Reading an antibody interface with a DNA-packaging protein

The starting design is an antibody Fv modelled against a DNA-packaging protein from Bacillota. Every structure and binding outcome here is computed, not measured.

Target sequence: MLGKIKLDLRIAHGAMDSDIQDNIDACLSDLARVGVVLIENADPLIVKAVKLYCRWQYNFENQADRYMKAYMSLRDALSLCGDYKGED

Starting design: VH: EVQLVQSGAEVKKPGSSVKVSCKASGGTFRNSIFSWVRQAPGQGLEWMGGILPRSGKPNYAQKFQGRVTITADESTSTAYMELSSLRSEDTAVYYCARRSLRRGSDDYVSWGQGTLVTVSS VL: NFMLTQPHSVSESPGKTVTISCTRSSGKIQYWPVYWYQQRPGSAPTTVIYRDDERPSGVPDRFSGSIDSSSNSASLTISGLKTEDEADYYCQSTNYNVLIMVFGGGTKLTVL

The two are predicted to dock like this:
Amino acid sequence: MLGKIKLDLRIAHGAMDSDIQDNIDACLSDLARVGVVLIENADPLIVKAVKLYCRWQYNFENQADRYMKAYMSLRDALSLCGDYKGED
Amino acid sequence: EVQLVQSGAEVKKPGSSVKVSCKASGGTFRNSIFSWVRQAPGQGLEWMGGILPRSGKPNYAQKFQGRVTITADESTSTAYMELSSLRSEDTAVYYCARRSLRRGSDDYVSWGQGTLVTVSS
Amino acid sequence: NFMLTQPHSVSESPGKTVTISCTRSSGKIQYWPVYWYQQRPGSAPTTVIYRDDERPSGVPDRFSGSIDSSSNSASLTISGLKTEDEADYYCQSTNYNVLIMVFGGGTKLTVL
């Protein structure tokens, strides 16, 4: 996960690795909070959600508001999808 | 109320296999996480693996990868754990535990009564 | 990828209050639920706290759980100690994967 997010953010150095990992964990925790069931974090839509979340947190290309809205839209959609939700 | 009833105690020889069952009643089976946790004499709790019956895909602790198989049968509401290539250090009480993914009154972890597996020559 | 560290033993007199700590080695403890289990000798574990601070039905309100983000730890607090509280206590948490359980090493509570 960390490597994919660093590539997406165009960060090659390791100086931010701890902070990026904390934001990955925060995103996965937020998905779990709204009822998204996670067994693997390599799922393409989960990776996409983490990319959007981290782009939001780091104001990627000065478009933080766009990525925030995209993240929340994807998160909320996943919470209702039968393959990802915990409730019937 | 959720109840977990496990199969009876077993005595096994080194190199053999054991399969422990855990029958659940009450609550939902398909959307509950079933975990297998063992406790050797005088030792702490050790997670072996778990399964969500809806997914059918178990996850195993690295220590047991290759020796443990965890399955779930929705038709009988029963989870299974099979441990192969038994050694004397596998002598322990084996617990199943269940946690619902649904928030509410059945949202806490329930434990089976435990199954003593003794491995001796 | 993380460990939960508990004290090996704690002791206190009947009627007093004891606190058992549970420190997470990596990742933020507040991101993932913490459970507490009581195990009396010869018995299966039972849940006394789930999701950090909630009690199952039938667990006395003298049992309470808390999270301290600054020390990256959880605590189980038992007030009004009774001799029947003498047991082993385990904390447990997880990460993003709902199937994973990580247990602390356990704490033996002695009521003198």
């Amino acid at each position: 996960m960390l490597g994919k997010i660093k590539l997406d953010l165009r960060i090659a150095h390791g100086a931010m690795d701890s902070d990026i990992q904390d934001n990955i964990d925060a995103c996965l925790s937020d998905l779990a909070r709204v009822g998204v069931v996670l067994i693997e974090n390599a799922d393409p839509l989960i990776v996409k959600a983490v990319k959007l979340y981290c782009r939001w947190q780091y104001n990627f290309e000065n478009q933080a508001d766009r990525y925030m809205k995209a993240y929340m839209s994807l998160r909320d959609a996943l919470s209702l999808c039968g393959d990802y939700k915990g409730e019937d | 109320e959720v109840q977990l009833v496990q199969s009876g105690a077993e005595v096994k020889k080194p190199g053999s296999s054991v399969k422990v069952s855990c029958k659940a009643s009450g609550g939902t089976f398909r959307n509950s996480i079933f975990s297998w946790v063992r406790q050797a004499p005088g030792q702490g709790l050790e997670w072996m693996g778990g399964i969500l019956p809806r997914s059918g895909k178990p996850n195993y602790a690295q220590k047991f990868q290759g020796r443990v198989t965890i399955t779930a049968d929705e038709s009988t509401s029963t989870a299974y754990m099979e441990l192969s290539s038994l050694r004397s250090e596998d002598t322990a009480v084996y617990y199943c535990a269940r946690r619902s993914l649904r928030r509410g009154s059945d949202d806490y972890v329930s434990w089976g009564q435990g199954t003593l597996v003794t491995v001796s020559s | 990828n993380f460990m939960l560290t508990q004290p090996h033993s704690v002791s206190e007199s009947p009627g007093k209050t004891v606190t058992i700590s549970c420190t997470r080695s990596s990742g933020k403890i507040q991101y993932w639920p913490v459970y507490w289990y009581q195990q009396r000798p010869g018995s299966a574990p039972t849940t006394v706290i789930y999701r950090d601070d909630e009690r199952p039905s039938g667990v006395p309100d003298r049992f309470s759980g808390s999270i301290d983000s600054s020390s990256n730890s959880a605590s189980l607090t038992i007030s009004g100690l009774k001799t029947e509280d003498e047991a082993d206590y385990y904390c447990q948490s997880t990460n993003y994967n709902v199937l994973i359980m990580v247990f602390g090493g356990g704490t033996k509570l002695t009521v003198l």

Numbering runs sequentially along each chain, and binder residues are marked VH or VL. VL Lys28, Tyr31 and Trp32 lie along a target helix, between Asp22 and Ser29, while VL residues 96 to 99 follow the target loop from Val37 to Asn41. VH Leu52 and Leu101 also meet that loop, and VH Asn31 and Arg54 hydrogen-bond to the target's C-terminal tail. Each variant is compared with the parent sequence, meaning the best design so far.

1. VH Ser32, in CDR-H1, has no lasting contact with the target. Which direction does predicted binding move with VH S32A? Result: Sharply downward, and the binder can no longer be placed with confidence. Target contacts do not explain this, though the lost hydroxyl may help shape the binder's own loop.

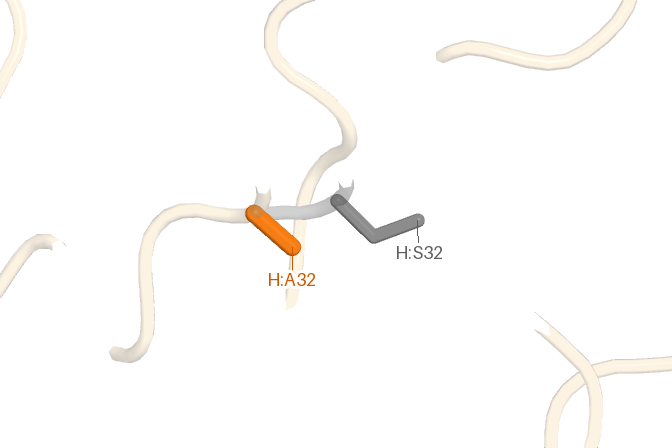
VH S32A, with no target residue near enough to draw; close-ups show the old side chain in gray, the new in orange and target residues in blue. Each close-up shows one of several predicted models, with close polar atoms joined by dashes; the text follows the consensus of the predictions, so the two can differ.

2. VL Tyr31, in CDR-L1, rests on target Asp22, Asp25, Ala26 and Ser29, and its backbone hydrogen-bonds to Ser29. Does VL Y31F favour or disfavour binding? Result: It strongly disfavours predicted binding, leaving no reliable pose. Phenylalanine lacks only the hydroxyl, which suggests that a polar tip matters beside this acidic stretch of helix.

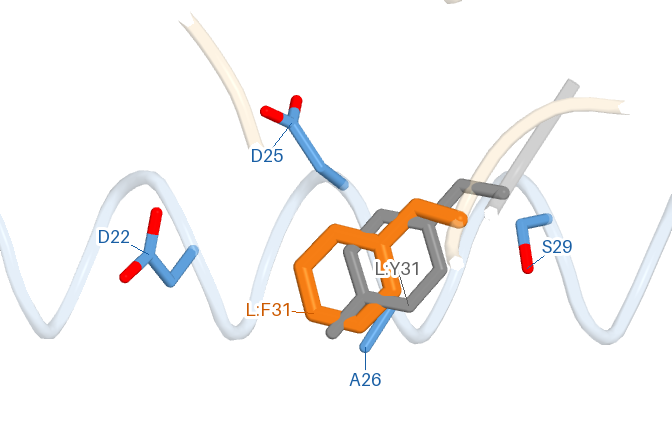
VL Y31F beside target Asp22, Asp25, Ala26 and Ser29.

3. VH Asn31, in CDR-H1, hydrogen-bonds to target Asp88. Would VH N31Q strengthen the binder's grip? Result: No, predicted binding stays roughly where it was. The longer amide touches target Glu87 and Asp88 and bonds to both the side chain and backbone of Asp88, apparently an even trade. The parent sequence is unchanged.

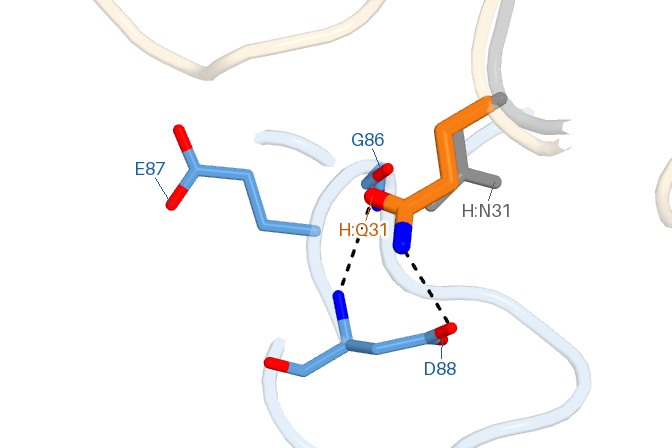
VH N31Q with target Gly86, Glu87 and Asp88.

4. VH Arg103, in CDR-H3, has no consistent partner on the target. Would swapping in VH R103K be an upgrade? Result: No, a large predicted downgrade, with the binder's placement uncertain. The positive charge is preserved, and the contacts offer no explanation.

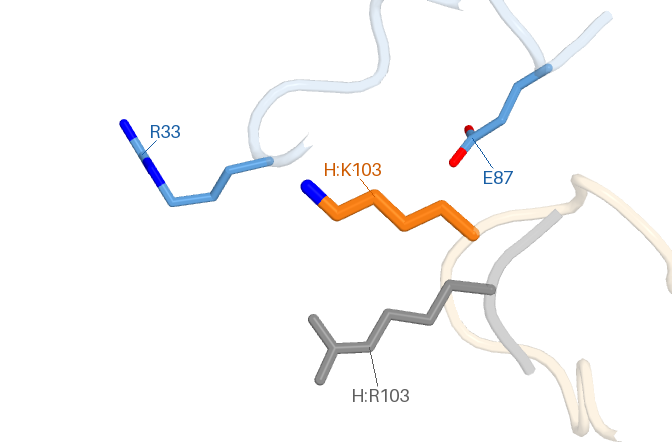
VH R103K, overlaid on the parent pose, near target Arg33 and Glu87.

5. VL Lys28, in CDR-L1, leans against target Asp22. True or false: the VL K28R variant and the parent sequence bind about equally? Result: True, as predicted, so lysine stays. Arginine forms a salt bridge with target Asp22, while VL Leu99 loses touch with target Ile39. These changes may cancel, or the charge pair may simply add little.

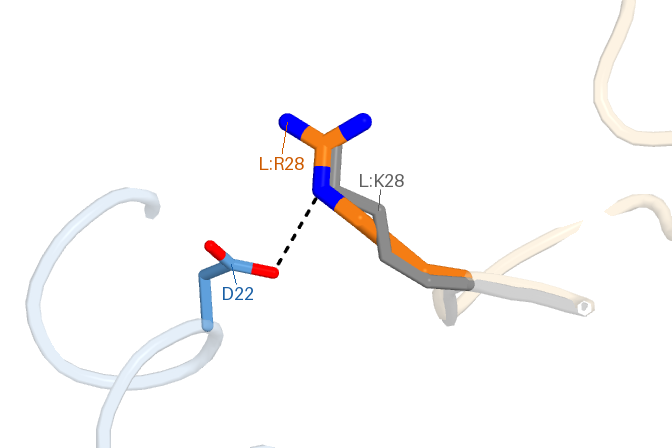
VL K28R next to target Asp22.

6. VL Trp32, in CDR-L1, covers Leu28 and Ser29 on the target helix. Does VL W32F leave binding better or worse? Result: Far worse in the prediction, which settles on no dependable arrangement. The smaller ring probably cannot fill the space that the broad indole occupies.

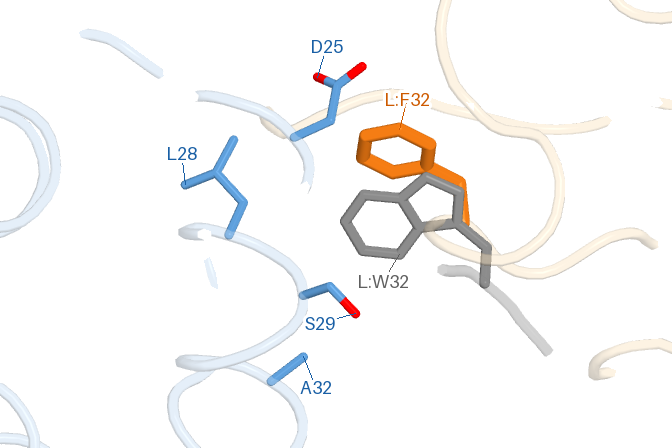
VL W32F with target Asp25, Leu28, Ser29 and Ala32.

7. VH Leu101, in CDR-H3, touches target Val37 and Gly86, while VL Tyr31 lies on the helix. Which way does binding move with VH L101F + VL Y31K? Result: Steeply downward by prediction, with no trustworthy pose. Phenylalanine could crowd its site, and lysine gives up an aromatic face, but the two effects cannot be separated here.

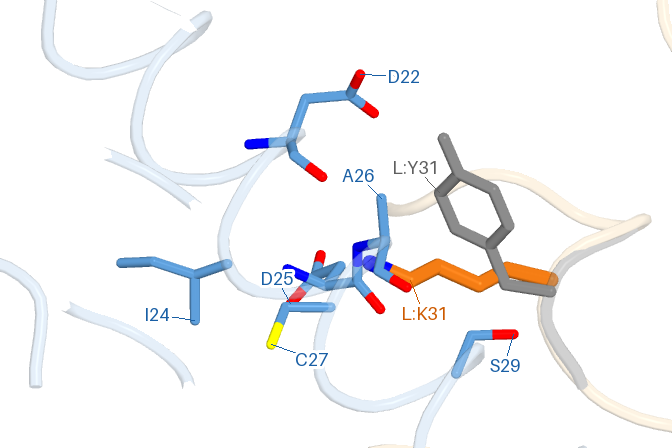
VL Y31K, overlaid on the parent pose, near target Asp22, Asp25, Ala26 and Ser29.

8. VH Leu52, in CDR-H2, sits against target Ile39. Does VH L52W favour or disfavour binding? Result: It greatly favours predicted binding, and this variant becomes the parent sequence. Tryptophan meets target Val37, and VH Lys57 now touches Ile39. VH Arg54 and Arg103 gain hydrogen bonds to the target backbone at Glu87 and Val34, respectively. The larger ring plausibly fills this hydrophobic patch better and seats the surrounding loops.

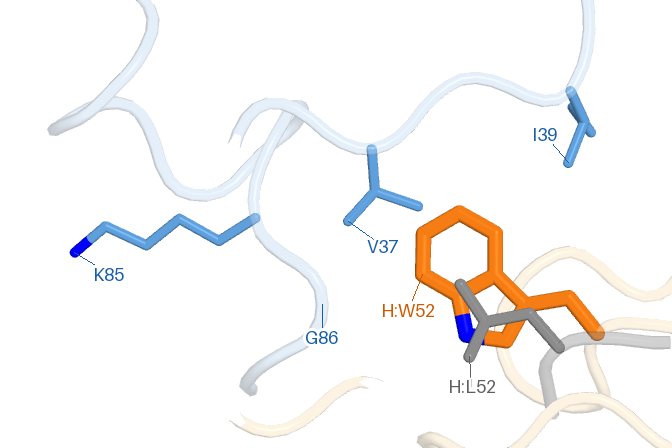
VH L52W among target Val37, Ile39, Lys85 and Gly86.

9. In this parent sequence, VH Asn31 touches target Gly86 and hydrogen-bonds to Asp88. Would VH N31Q strengthen the grip here? Result: Yes, it strengthens predicted binding and is carried forward. Glutamine lies against target Glu87 without the Asp88 bond, and VH Trp52 gains contact with Gly86. Since the same mutation makes no difference in variant 3, its value seems to depend on the tryptophan.

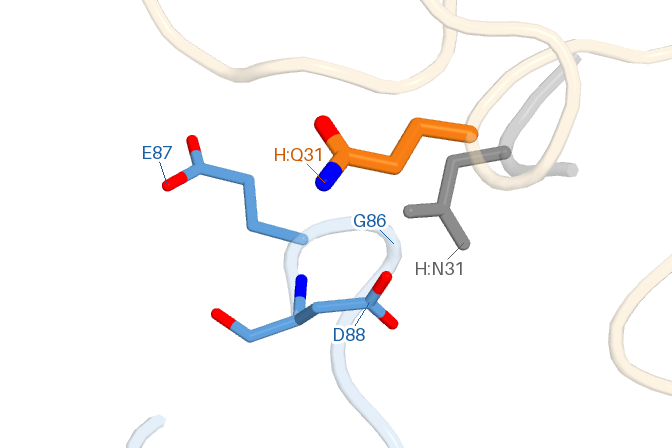
VH N31Q beside target Gly86, Glu87 and Asp88.

10. VH Arg103 now hydrogen-bonds to the backbone of target Val34 and, through its own backbone, to Glu87. Suppose VH R103Y is swapped in: is that an upgrade? Result: No, a predicted downgrade. Tyrosine bonds to the backbone of target Arg33 and touches Gly35, while VH Leu101 loses Gly86. In this setting, the ring may draw CDR-H3 away from the tail.

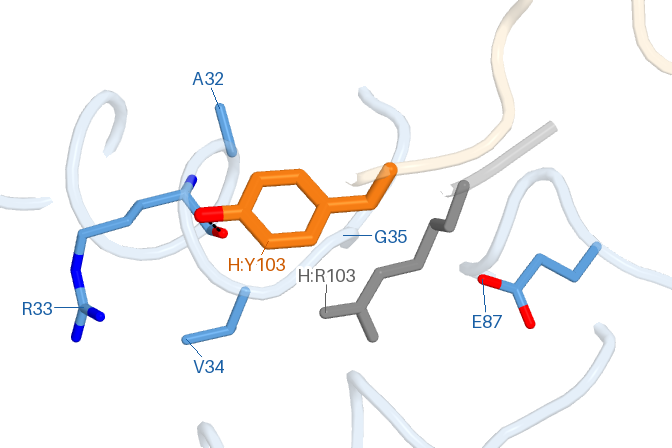
VH R103Y with target Arg33, Val34, Gly35 and Glu87.

11. VH Ser55, in CDR-H2, only grazes target Ile39. True or false: the VH S55K variant and the parent sequence bind about equally? Result: True, the predictions are about level, and the parent sequence stands. Lysine lies along target Ile39 and hydrogen-bonds to the backbone of Asp83. The cost of ordering a flexible side chain may offset these contacts.

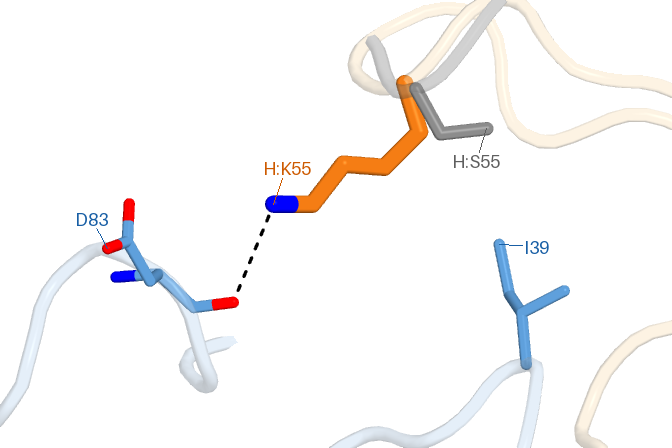
VH S55K near target Ile39 and Asp83.

12. VH Ser55 still skims target Ile39, and VH Arg103 still bonds to Val34 and Glu87. Does VH S55K + VH R103Y leave binding better or worse? Result: Better, as predicted, and both mutations enter the parent sequence. VH Lys55 again reaches target Ile39 and the Asp83 backbone, while VH Tyr103 now keeps the backbone bond to Glu87. Neither mutation helps alone, so the gain belongs to the pair. Perhaps lysine steadies the tail in a position that accommodates tyrosine.

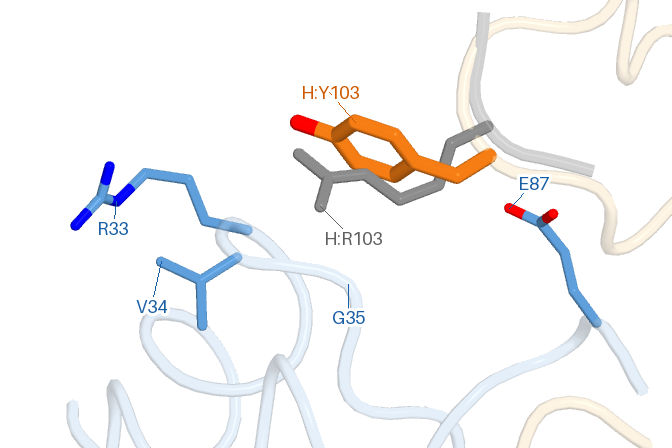
VH R103Y in the paired variant, with target Arg33, Val34, Gly35 and Glu87.

13. VH Leu101 touches target Val37 and Gly86, and VL Tyr31 now adds a hydrogen bond with Asp22 to its helix contacts. Which direction does binding move with VH L101I + VL Y31W? Result: Downward in the prediction. Isoleucine retains only target Gly86, and tryptophan covers the helix but lacks the Asp22 bond. VL Lys28 also loses a salt bridge to target Asp22, and VH Tyr103 its bond to Glu87. With losses on both chains, this variant alone cannot assign the blame.

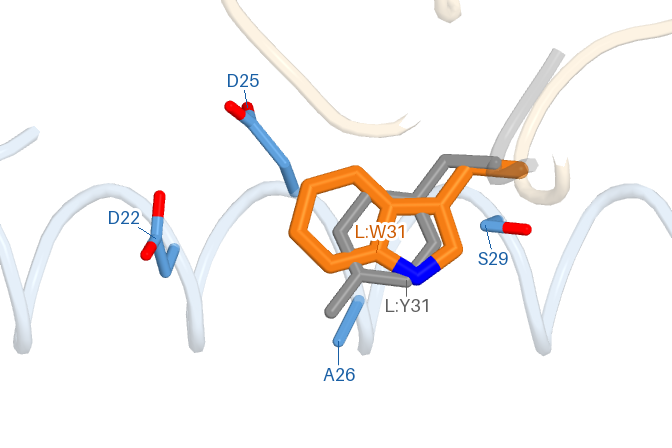
VL Y31W against target Asp22, Asp25, Ala26 and Ser29.

14. VL Tyr96, in CDR-L3, nestles among target Leu28, Leu38, Glu40 and Asn41. Does VL Y96E favour or disfavour binding? Result: It heavily disfavours predicted binding, and no convincing complex emerges. A likely reason is that glutamate removes a ring from the leucines and brings negative charge near target Glu40.

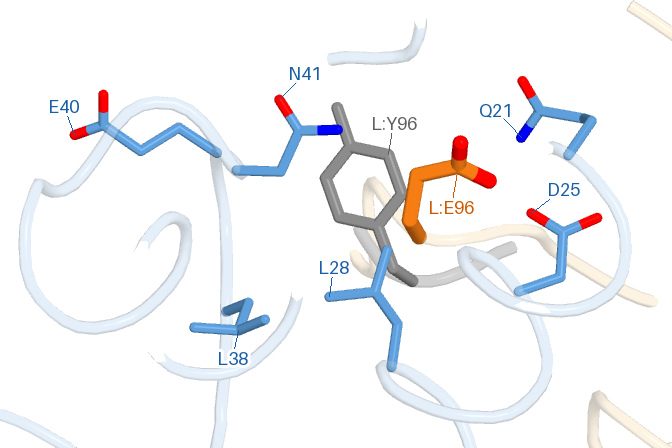
VL Y96E, overlaid on the parent pose, with target Leu28, Leu38, Glu40 and Asn41.

15. VH Tyr103 holds target Glu87 through a backbone hydrogen bond. Would VH Y103N tighten the grip? Result: No, predicted binding is about the same, and tyrosine stays. Asparagine only brushes target Glu87, so neither the ring nor that bond appears essential in this background.

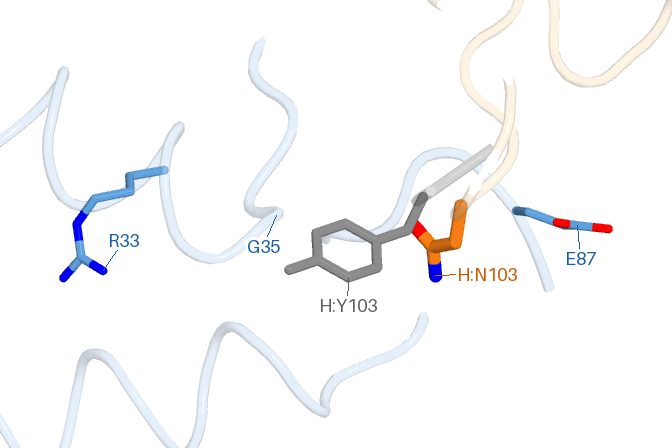
VH Y103N near target Arg33, Gly35 and Glu87.

16. VH Arg54, in CDR-H2, hydrogen-bonds to the target backbone at Gly82, Lys85 and Glu87 and forms a salt bridge with Asp88. Would VH R54T be an upgrade? Result: No, a severe predicted downgrade. Threonine makes no persistent contact, and VH Tyr103 loses its bond to target Glu87. A short, neutral side chain presumably cannot gather the acidic tail as arginine's guanidinium group does.

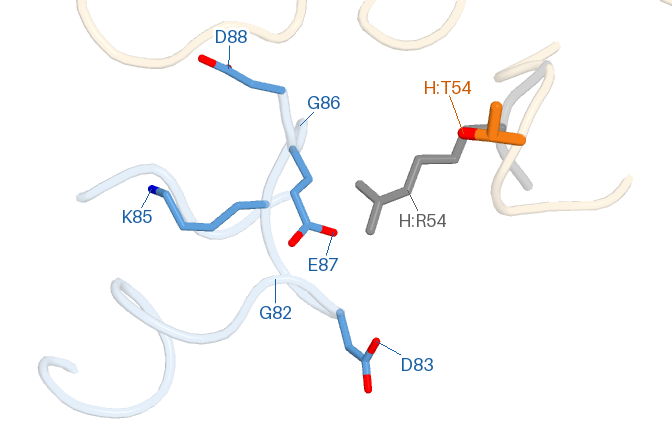
VH R54T with target Gly82, Lys85, Glu87 and Asp88.

17. VH Leu101 spans target Val37 and Gly86. True or false: a variant with VH L101I alone binds about as well as the parent sequence? Result: False; it is predicted to bind far worse. Isoleucine keeps both partners, but VH Tyr103 loses its bond to target Glu87 and touches Ala32, while VH Lys57 gains a salt bridge with Glu40. These shifts do not clearly explain so large a drop; branching nearer the backbone may distort CDR-H3. The milder loss in variant 13 hints that VL Y31W partly compensates there.

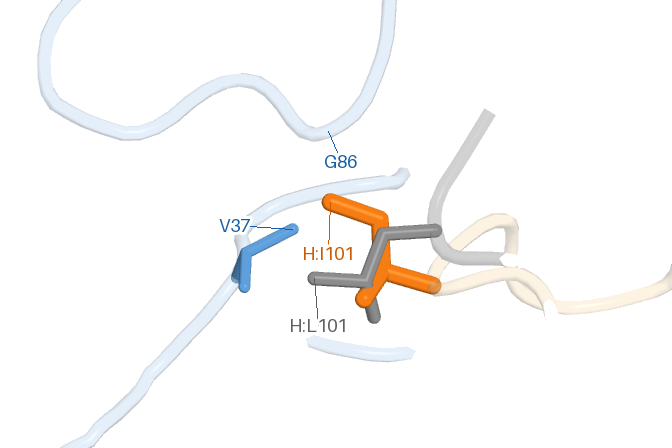
VH L101I beside target Val37 and Gly86.

18. VH Lys55 rests on target Ile39 and bonds to the backbone of Asp83. Does VH K55Y leave binding better or worse? Result: Much worse, by prediction. Tyrosine keeps target Ile39 but bonds to Glu40 instead. VH Leu101 loses target Gly86, VH Gln31 gains a bond to that residue's backbone, and VH Tyr103 trades its Glu87 bond for contact with Val34. Releasing target Asp83 may let the tail settle less favourably.

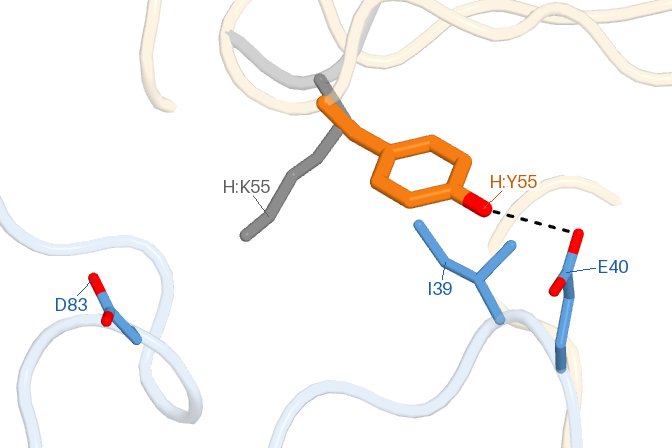
VH K55Y with target Ile39, Glu40 and Asp83.

The best design overall is variant 12, which carries VH N31Q + L52W + S55K + R103Y and an unchanged VL. It has a confidently modelled interface and is predicted to bind far better than the start.

Final design: VH: EVQLVQSGAEVKKPGSSVKVSCKASGGTFRQSIFSWVRQAPGQGLEWMGGIWPRKGKPNYAQKFQGRVTITADESTSTAYMELSSLRSEDTAVYYCARRSLRYGSDDYVSWGQGTLVTVSS VL: NFMLTQPHSVSESPGKTVTISCTRSSGKIQYWPVYWYQQRPGSAPTTVIYRDDERPSGVPDRFSGSIDSSSNSASLTISGLKTEDEADYYCQSTNYNVLIMVFGGGTKLTVL

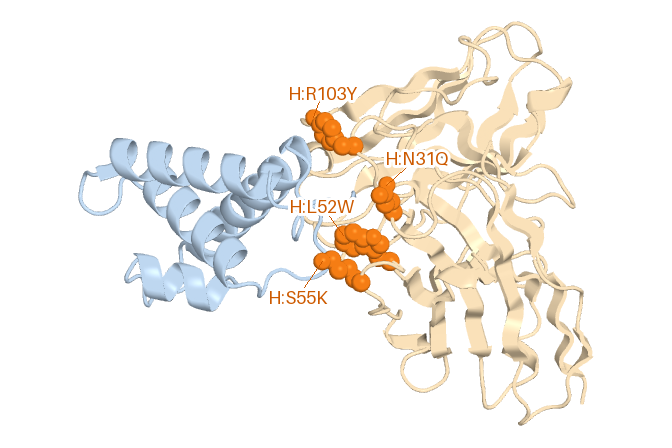
The whole final complex, with the target in pale blue, the binder in pale orange and side chains that differ from the start as orange spheres.

What does this target want from a binder? Along its helix and adjoining loop, the predictions favour aromatics: tyrosine at VL 31 and VL 96, and tryptophan at VL 32. VL Asn97 and Val98 hydrogen-bond to the loop's backbone, though no variant tests them. Around target Val37, Ile39 and Gly86, the preference is for a large indole at VH 52 and leucine at VH 101. The acidic tail is best served by long polar side chains: arginine at VH 54, glutamine at VH 31 once VH Trp52 is present, and lysine at VH 55 together with tyrosine at VH 103, where asparagine does about as well.

The predictions argue against trimming the CDR-L1 aromatics, placing an acid at VL 96, shortening VH Arg54 or putting tyrosine at VH 55. They also call for care with mild-looking mutations, since VH S32A, R103K and L101I are each costly in the backgrounds tried. Extra contacts alone do not ensure better predicted binding, so each mutation is best judged alongside its neighbours.